CheW is a coupling protein of bacterial chemotaxis, and the target here is the version from a Bdellovibrionales bacterium. The site is built mostly from strands, with an exposed strand edge beside a hydrophobic patch ringed by charged residues.

Target sequence: MGNKEKYICFKLGDELFASPLSKVVEIYQLQDLEPIKKGVSIFLGNFNAGALEIPLLDLAKIVGRKNKTTQHEESCIVIFDLSDGPWGALVENLEGIITFDSSDIQGYSEPDSPIYGKAMGVKNTYKLINPEKMVNKIDRLRWSSNKYQTAS

Starting binder: MTDDEILELMEKKIEDAGFISGEEAEEIFKQLREAVLGGDDISITSYSLETRIFIVRLFIEYVRGQQ

The binder lays a loop along target Leu94 to Thr99, and sets its third helix over target Ile27 and its neighbours. All the structures here are computed, and every verdict on binding comes from a predicted score for the interface, with nothing measured. Each candidate mutates the running best, initially the starting binder, and is compared with it.

## Two tyrosines

What happens with Asp41 to Tyr and Arg64 to Tyr? Binder Asp41 rests on target Ile98 and hydrogen-bonds to the Thr99 backbone. Arg64 contacts target Val25 and bonds to the Val24 backbone.

Prediction: The candidate is inferior by the score and is set aside. Tyr41 keeps Ile98 and bonds to the target's Glu95 backbone instead, while Tyr64 only grazes the surface. The rings may fit these spots poorly, though either could be responsible.

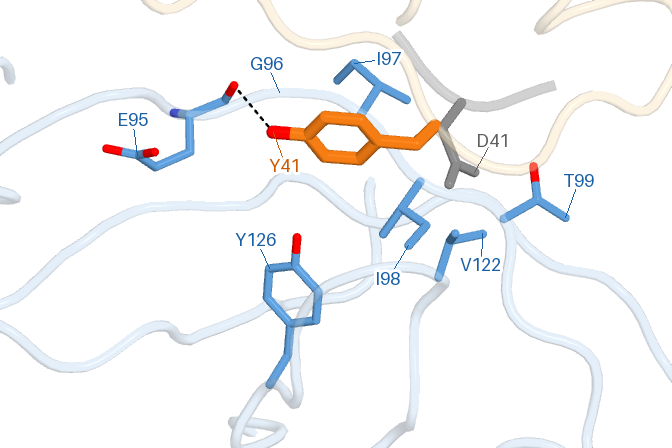
Binder Asp41 to Tyr near target Glu95, Ile98 and Thr99, with the old side chain gray, the new one orange and target residues blue. Here and below, any dashes link polar atoms that lie close in one sampled model; the description keeps to bonds found in a majority of the models.

## Loop and helix together

How do Ile44 to Arg and Val56 to Ile fare? Ile44 lies across target Leu94, Glu95 and Gly96, pairing its backbone with Glu95. Val56 sits on target Ile27.

Prediction: A large predicted loss, so neither is kept. Ile56 adds target Leu94, Gly96 and Ile97, but Arg44 hardly reaches Glu95 and the backbone bond is gone. Loosening the loop from the strand edge plausibly outweighs the added packing.

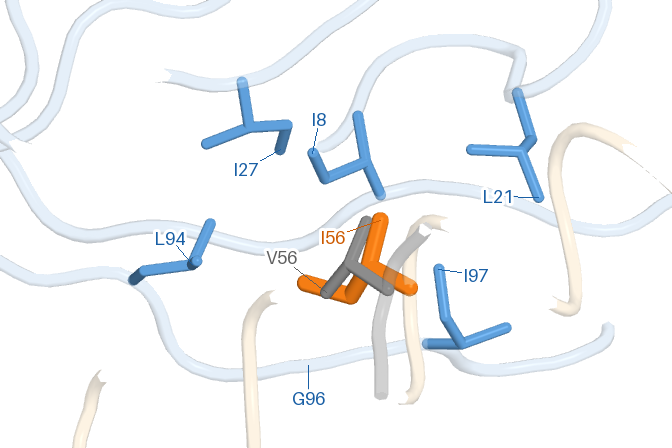
Binder Val56 to Ile among target Ile27, Leu94, Gly96 and Ile97.

## Along the strand edge

What about Gly39 to Asp with Ile44 to Leu? Gly39 hydrogen-bonds through its backbone to target Thr99, and Ile44 covers target Leu94 to Gly96.

Prediction: This is expected to be a stronger binder, and it becomes the running best. Asp39 forms a salt bridge with target Lys4 and leans on Thr99. Leu44 preserves the Glu95 backbone bond, and binder Arg52 gains a bond to target Asn93. Both the charge pairing and the reshaped hydrophobic side chain could contribute.

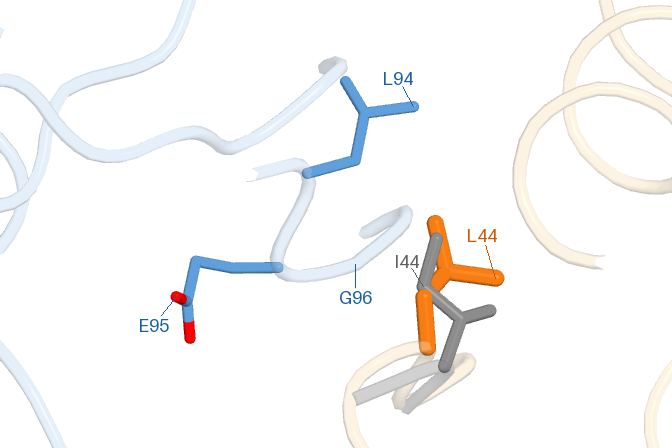
Binder Ile44 to Leu beside target Leu94, Glu95 and Gly96.

## Positions 41 and 52

Can Asp41 to Glu be combined with Arg52 to Tyr? Asp41 touches target Ile98 and Thr99. Arg52 pairs with target Glu74, bonds to Asn93 and the Leu94 backbone, and lies against Leu94.

Prediction: By the score this is far inferior, and it is dropped. Glu41 retains only Ile98. Tyr52 bonds to the backbone of target Gly96 and Ile97 but abandons arginine's polar contacts, and binder Leu44 loses its Glu95 backbone bond. The ring may be intruding on the loop's foothold.

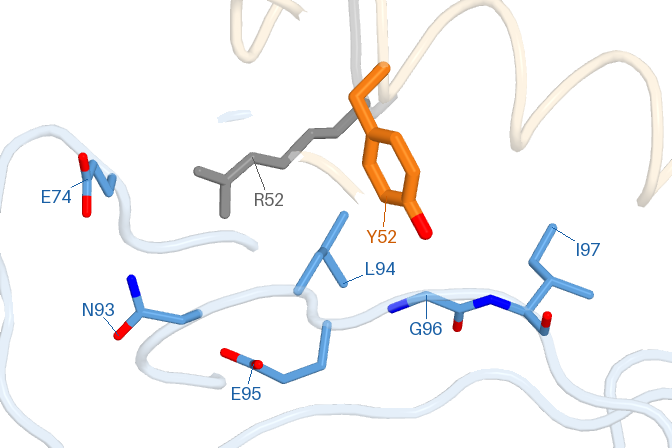
Binder Arg52 to Tyr with target Glu74 and Asn93 through Ile97.

## Moving an aromatic ring

What follows from Ile53 to Phe and Phe59 to Gln? Ile53 contacts target Ile27 and Gln29, while Phe59 contacts target Lys6 and Ile97.

Prediction: A much weaker binder is expected, and the running best stands. Phe53 additionally reaches target Tyr28 and Cys76, while Gln59 holds only Ile97. Binder Asp39, Arg52 and Val56 all lose contacts. Bulk at 53 may shift the helix, or polar glutamine may suit its greasy neighbour poorly.

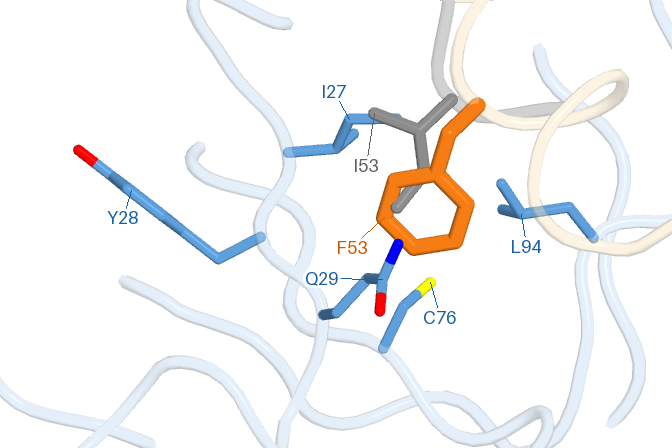
Binder Ile53 to Phe near target Ile27, Tyr28, Gln29 and Cys76.

## Two hydrophobic swaps

How does the binder respond to Val36 to Ile and Phe59 to Met? Val36, in the second helix, has no steady target contact. Phe59 lies against target Lys6 and Ile97.

Prediction: A predicted gain, and both mutations join the running best. Ile36 still makes no lasting contact, and Met59 keeps both partners. Binder Ile60 regains target Leu21, while Tyr62 leaves target Lys6. Flexible methionine may let the helix settle better, though Ile36 could help from within the binder.

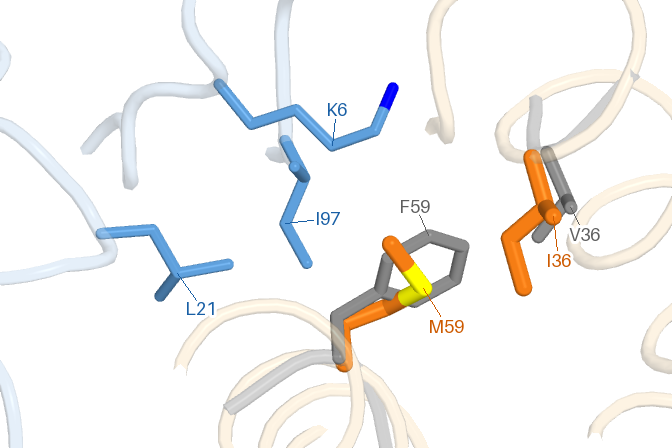
Binder Phe59 to Met and Val36 to Ile, with target Lys6, Leu21 and Ile97.

## Positions 42 and 52

What do Ile42 to Lys and Arg52 to His do? Ile42 packs against target Ile97 and pairs backbones with it. Arg52 engages target Asn93 and Leu94.

Prediction: The score marks this as far inferior, so it goes no further. Lys42 trades Ile97 for target Val122, and His52 touches Leu94 without hydrogen bonds. Binder Leu44 also lets go of target Glu95. With both backbone pairings gone, the loop seems to have peeled off the strand.

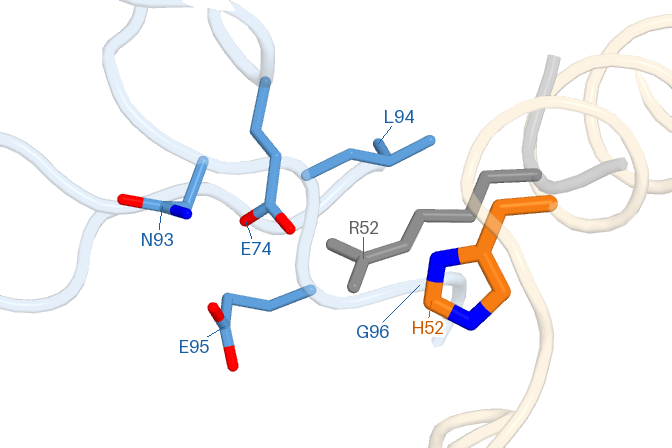
Binder Arg52 to His near target Glu74, Asn93, Leu94 and Glu95.

## Two charged residues

What comes of Asp39 to Ser and Arg57 to Ala? Asp39 makes a salt bridge with target Lys4. Arg57 makes one with target Glu26 and bonds to the Ile27 backbone.

Prediction: Expected binding is about level, and the running best is retained. Ser39 hydrogen-bonds to Lys4, while Ala57 has no steady contact. Exposed salt bridges compete with water, which may explain why these seem dispensable.

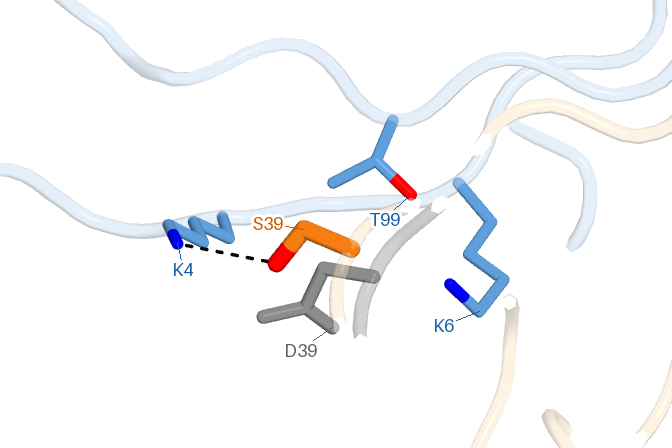
Binder Asp39 to Ser with target Lys4, Lys6 and Thr99.

## Two leucines

How do Leu44 to Met and Leu49 to Lys compare? Leu44 spans target Leu94 to Gly96, and Leu49 touches target Gln29, Glu74 and Cys76.

Prediction: The score finds little difference, and neither is adopted. Met44 reproduces leucine's contacts, backbone bond included. Lys49 adds bonds to the backbone of target Glu73 and Ser75, perhaps too exposed to count for much.

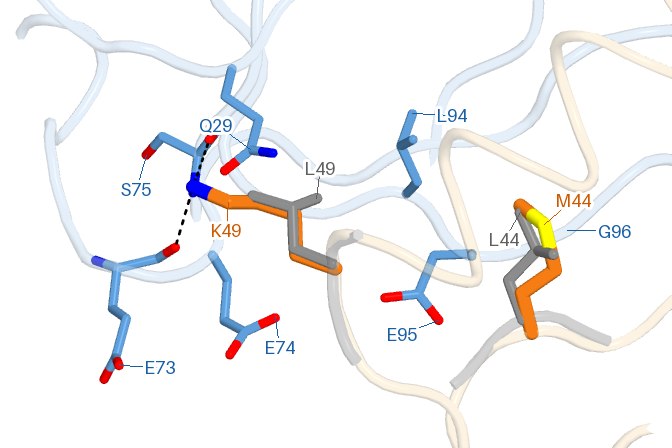
Binder Leu49 to Lys and Leu44 to Met, with target Gln29, Glu73 to Ser75, and Leu94 to Gly96.

## Two small residues

What is the effect of Ala35 to Gly and Ser43 to Asn? The Ala35 backbone bonds to target Lys6, and Ser43 just brushes target Glu95.

Prediction: No real change is expected, so the running best stays. Gly35 keeps the bond, which needs no side chain, and Asn43 remains marginal. Binder Asp41 loses its bond to target Thr99 at no apparent cost.

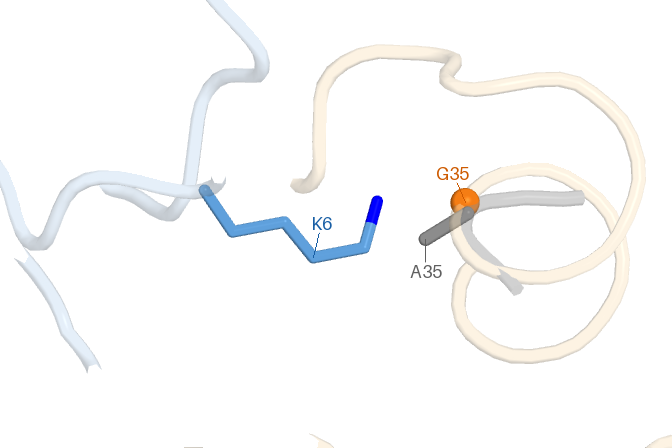
Binder Ala35 to Gly beside target Lys6.

## Both ends of the third helix

What about Leu49 to Ala with Arg64 to Lys? Leu49 contacts target Gln29, Glu74 and Cys76. Arg64 now touches target Val25, bonds to the Ser22 backbone and pairs with Asp81.

Prediction: The two designs are comparable by the score, and the mutations are left behind. Ala49 makes only glancing contact, and Lys64 keeps just the Ser22 bond. Neither end of the helix appears to bear much load.

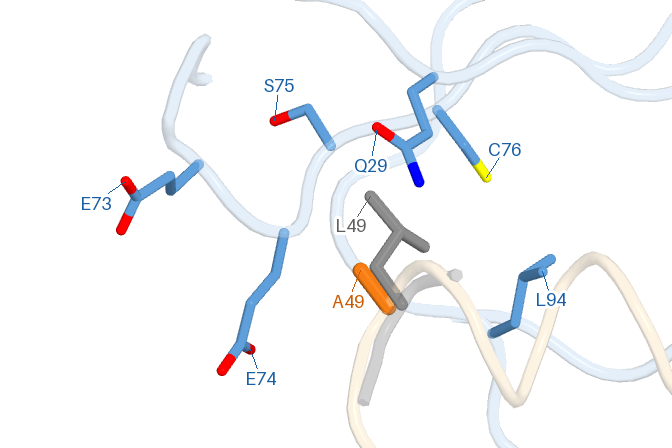
Binder Leu49 to Ala near target Gln29, Glu73, Glu74 and Cys76.

## Positions 39 and 64

How does Asp39 to Gln with Arg64 to Ile turn out? The old residues form salt bridges with target Lys4 and Asp81, respectively.

Prediction: Neither a gain nor a loss is predicted, and the running best holds. Gln39 merely rests against Lys4, and Ile64 has no stable partner. Since 39 can go without its charge, the earlier predicted gain may have owed more to Leu44, though no candidate isolates it.

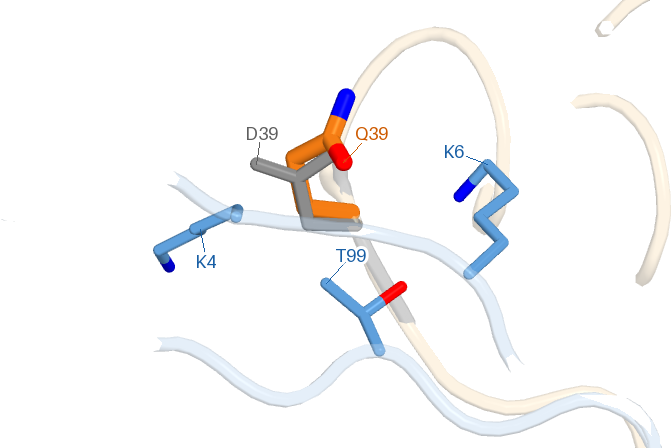
Binder Asp39 to Gln with target Lys4, Lys6 and Thr99.

## A lysine and a proline

What happens with Glu11 to Lys and Asp41 to Pro? Glu11, in the first helix, makes no steady target contact. Asp41 touches target Ile98 and bonds to the Thr99 backbone.

Prediction: Expected binding is essentially unchanged, and neither is kept. Lys11 is likewise uninvolved, and Pro41 skims target Ile97, Ile98 and Val122. The Thr99 bond again looks optional, although proline's rigidity might compensate.

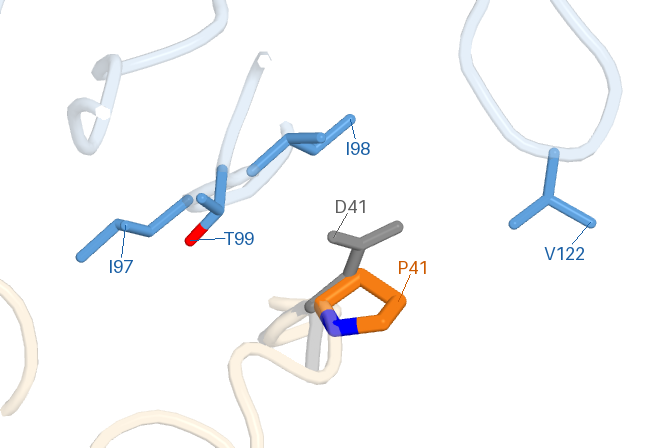
Binder Asp41 to Pro near target Ile97, Ile98, Thr99 and Val122.

## Within the loop

How do Asp41 to Leu and Leu44 to Ala fare? Asp41 meets target Ile98 and Thr99, while Leu44 covers target Leu94 to Gly96 and pairs backbones with Glu95.

Prediction: The predicted loss is large, and the candidate is discarded. Leu41 keeps Ile98, but Ala44 scarcely touches the strand and the backbone bond disappears. A sizeable hydrophobic side chain at 44 probably holds that bond in place, though Leu41 may share the blame.

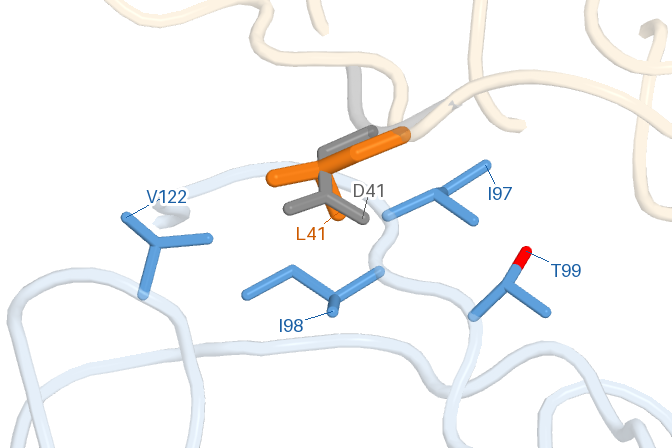
Binder Asp41 to Leu with target Ile97, Ile98, Thr99 and Val122.

## Branched side chains

What do Ala35 to Ile and Ile53 to Leu bring? Ala35 bonds through its backbone to target Lys6, and Ile53 contacts target Ile27 and Gln29.

Prediction: The score is about even, leaving the running best in place. Ile35 swaps the bond for packing on target Lys6 and Ile97, while binder Met59 loses Lys6. Leu53 adds target Tyr28. These look like trades among similar contacts.

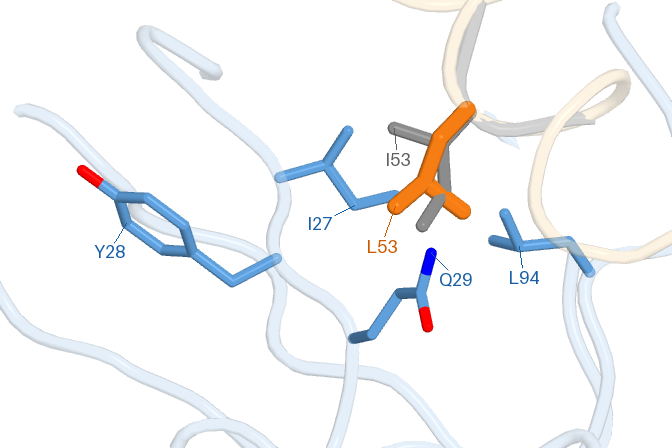
Binder Ile53 to Leu near target Ile27, Tyr28 and Gln29.

## Positions 42 and 49

What results from Ile42 to Ala and Leu49 to Phe? Ile42 meets target Ile97 with both backbone and side chain. Leu49 touches target Gln29, Glu74 and Cys76.

Prediction: This is expected to be a weaker binder and is not carried forward. Ala42 keeps the backbone bond but loses the packing. Phe49 has leucine's partners, yet binder Ile53, Val56 and Ile60 all shed contacts. Uncovering Ile97 is a likely cost, and the ring may also nudge the helix.

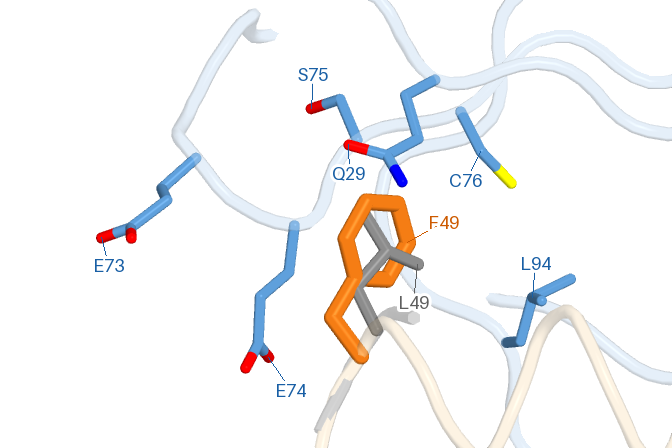
Binder Leu49 to Phe near target Gln29, Glu74 and Cys76.

## Like for like

What about Arg57 to Lys and Val63 to Leu? Arg57 engages target Glu26 and the Ile27 backbone. Val63 contacts target Lys6, Leu21 and Ser22.

Prediction: Binding is expected to be much the same, and neither is taken up. Lys57 keeps the Glu26 salt bridge, Leu63 touches only Leu21, and binder Arg64 loses its polar contacts. This rim appears forgiving.

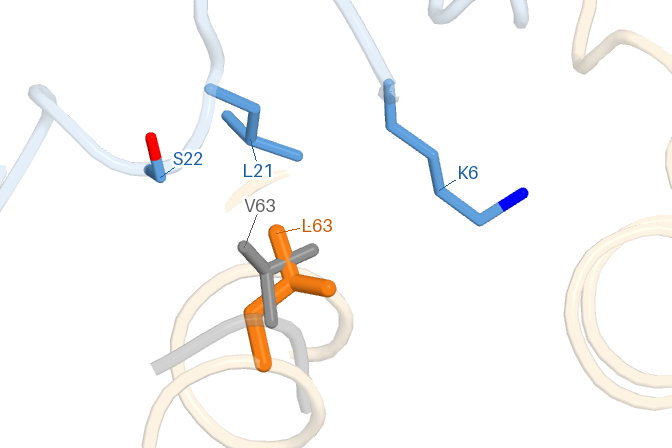
Binder Val63 to Leu with target Lys6, Leu21 and Ser22.

## What this target wants

The best design overall carries Val36 to Ile, Gly39 to Asp, Ile44 to Leu and Phe59 to Met. It is far superior to the start by the score, and its interface is predicted with confidence.

Final binder: MTDDEILELMEKKIEDAGFISGEEAEEIFKQLREAILGDDDISLTSYSLETRIFIVRLMIEYVRGQQ

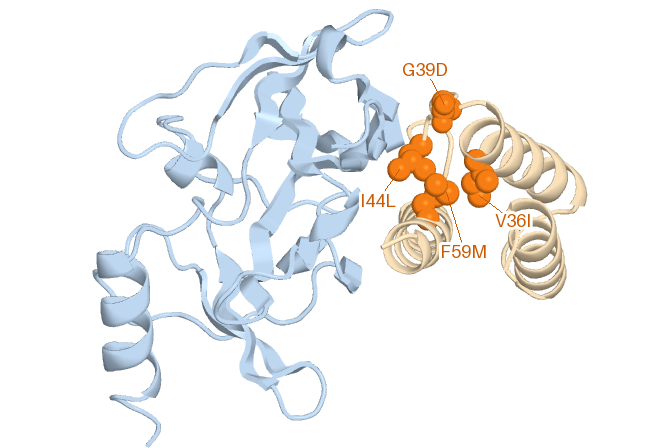
The whole final complex, with the target pale blue, the binder pale orange and side chains that differ from the start as orange spheres.

Mutations always came in pairs, so lessons about single positions are inferences. The predictions favor a loop that pairs its backbone with the target's strand edge, binder 42 with Ile97 and binder 44 with Glu95. Both positions seem to need substantial hydrophobic side chains: Ile at 42, and Leu or Met at 44. Every candidate with alanine or a positive charge at either shows a predicted loss.

On the third helix, the predictions favor Arg52, bonded to target Asn93 and Leu94, over Tyr or His. They also favor moderate hydrophobic side chains: Ile or Leu at 53 and Val at 56 over target Ile27, and Met at 59 against target Ile97. Ile60, never varied, covers target Leu21 and Val25. Phe53, Ile56 and Gln59 each appear only alongside large predicted losses.

Binder positions 35, 39, 43, 49, 57, 63 and 64 accept substitutions, though aromatic rings at 49 and 64 accompany predicted losses, as do Tyr, Glu and Leu at 41. The salt bridges around the rim look optional. Above all, the predictions argue against adding contacts at the expense of the loop's hold on the strand edge.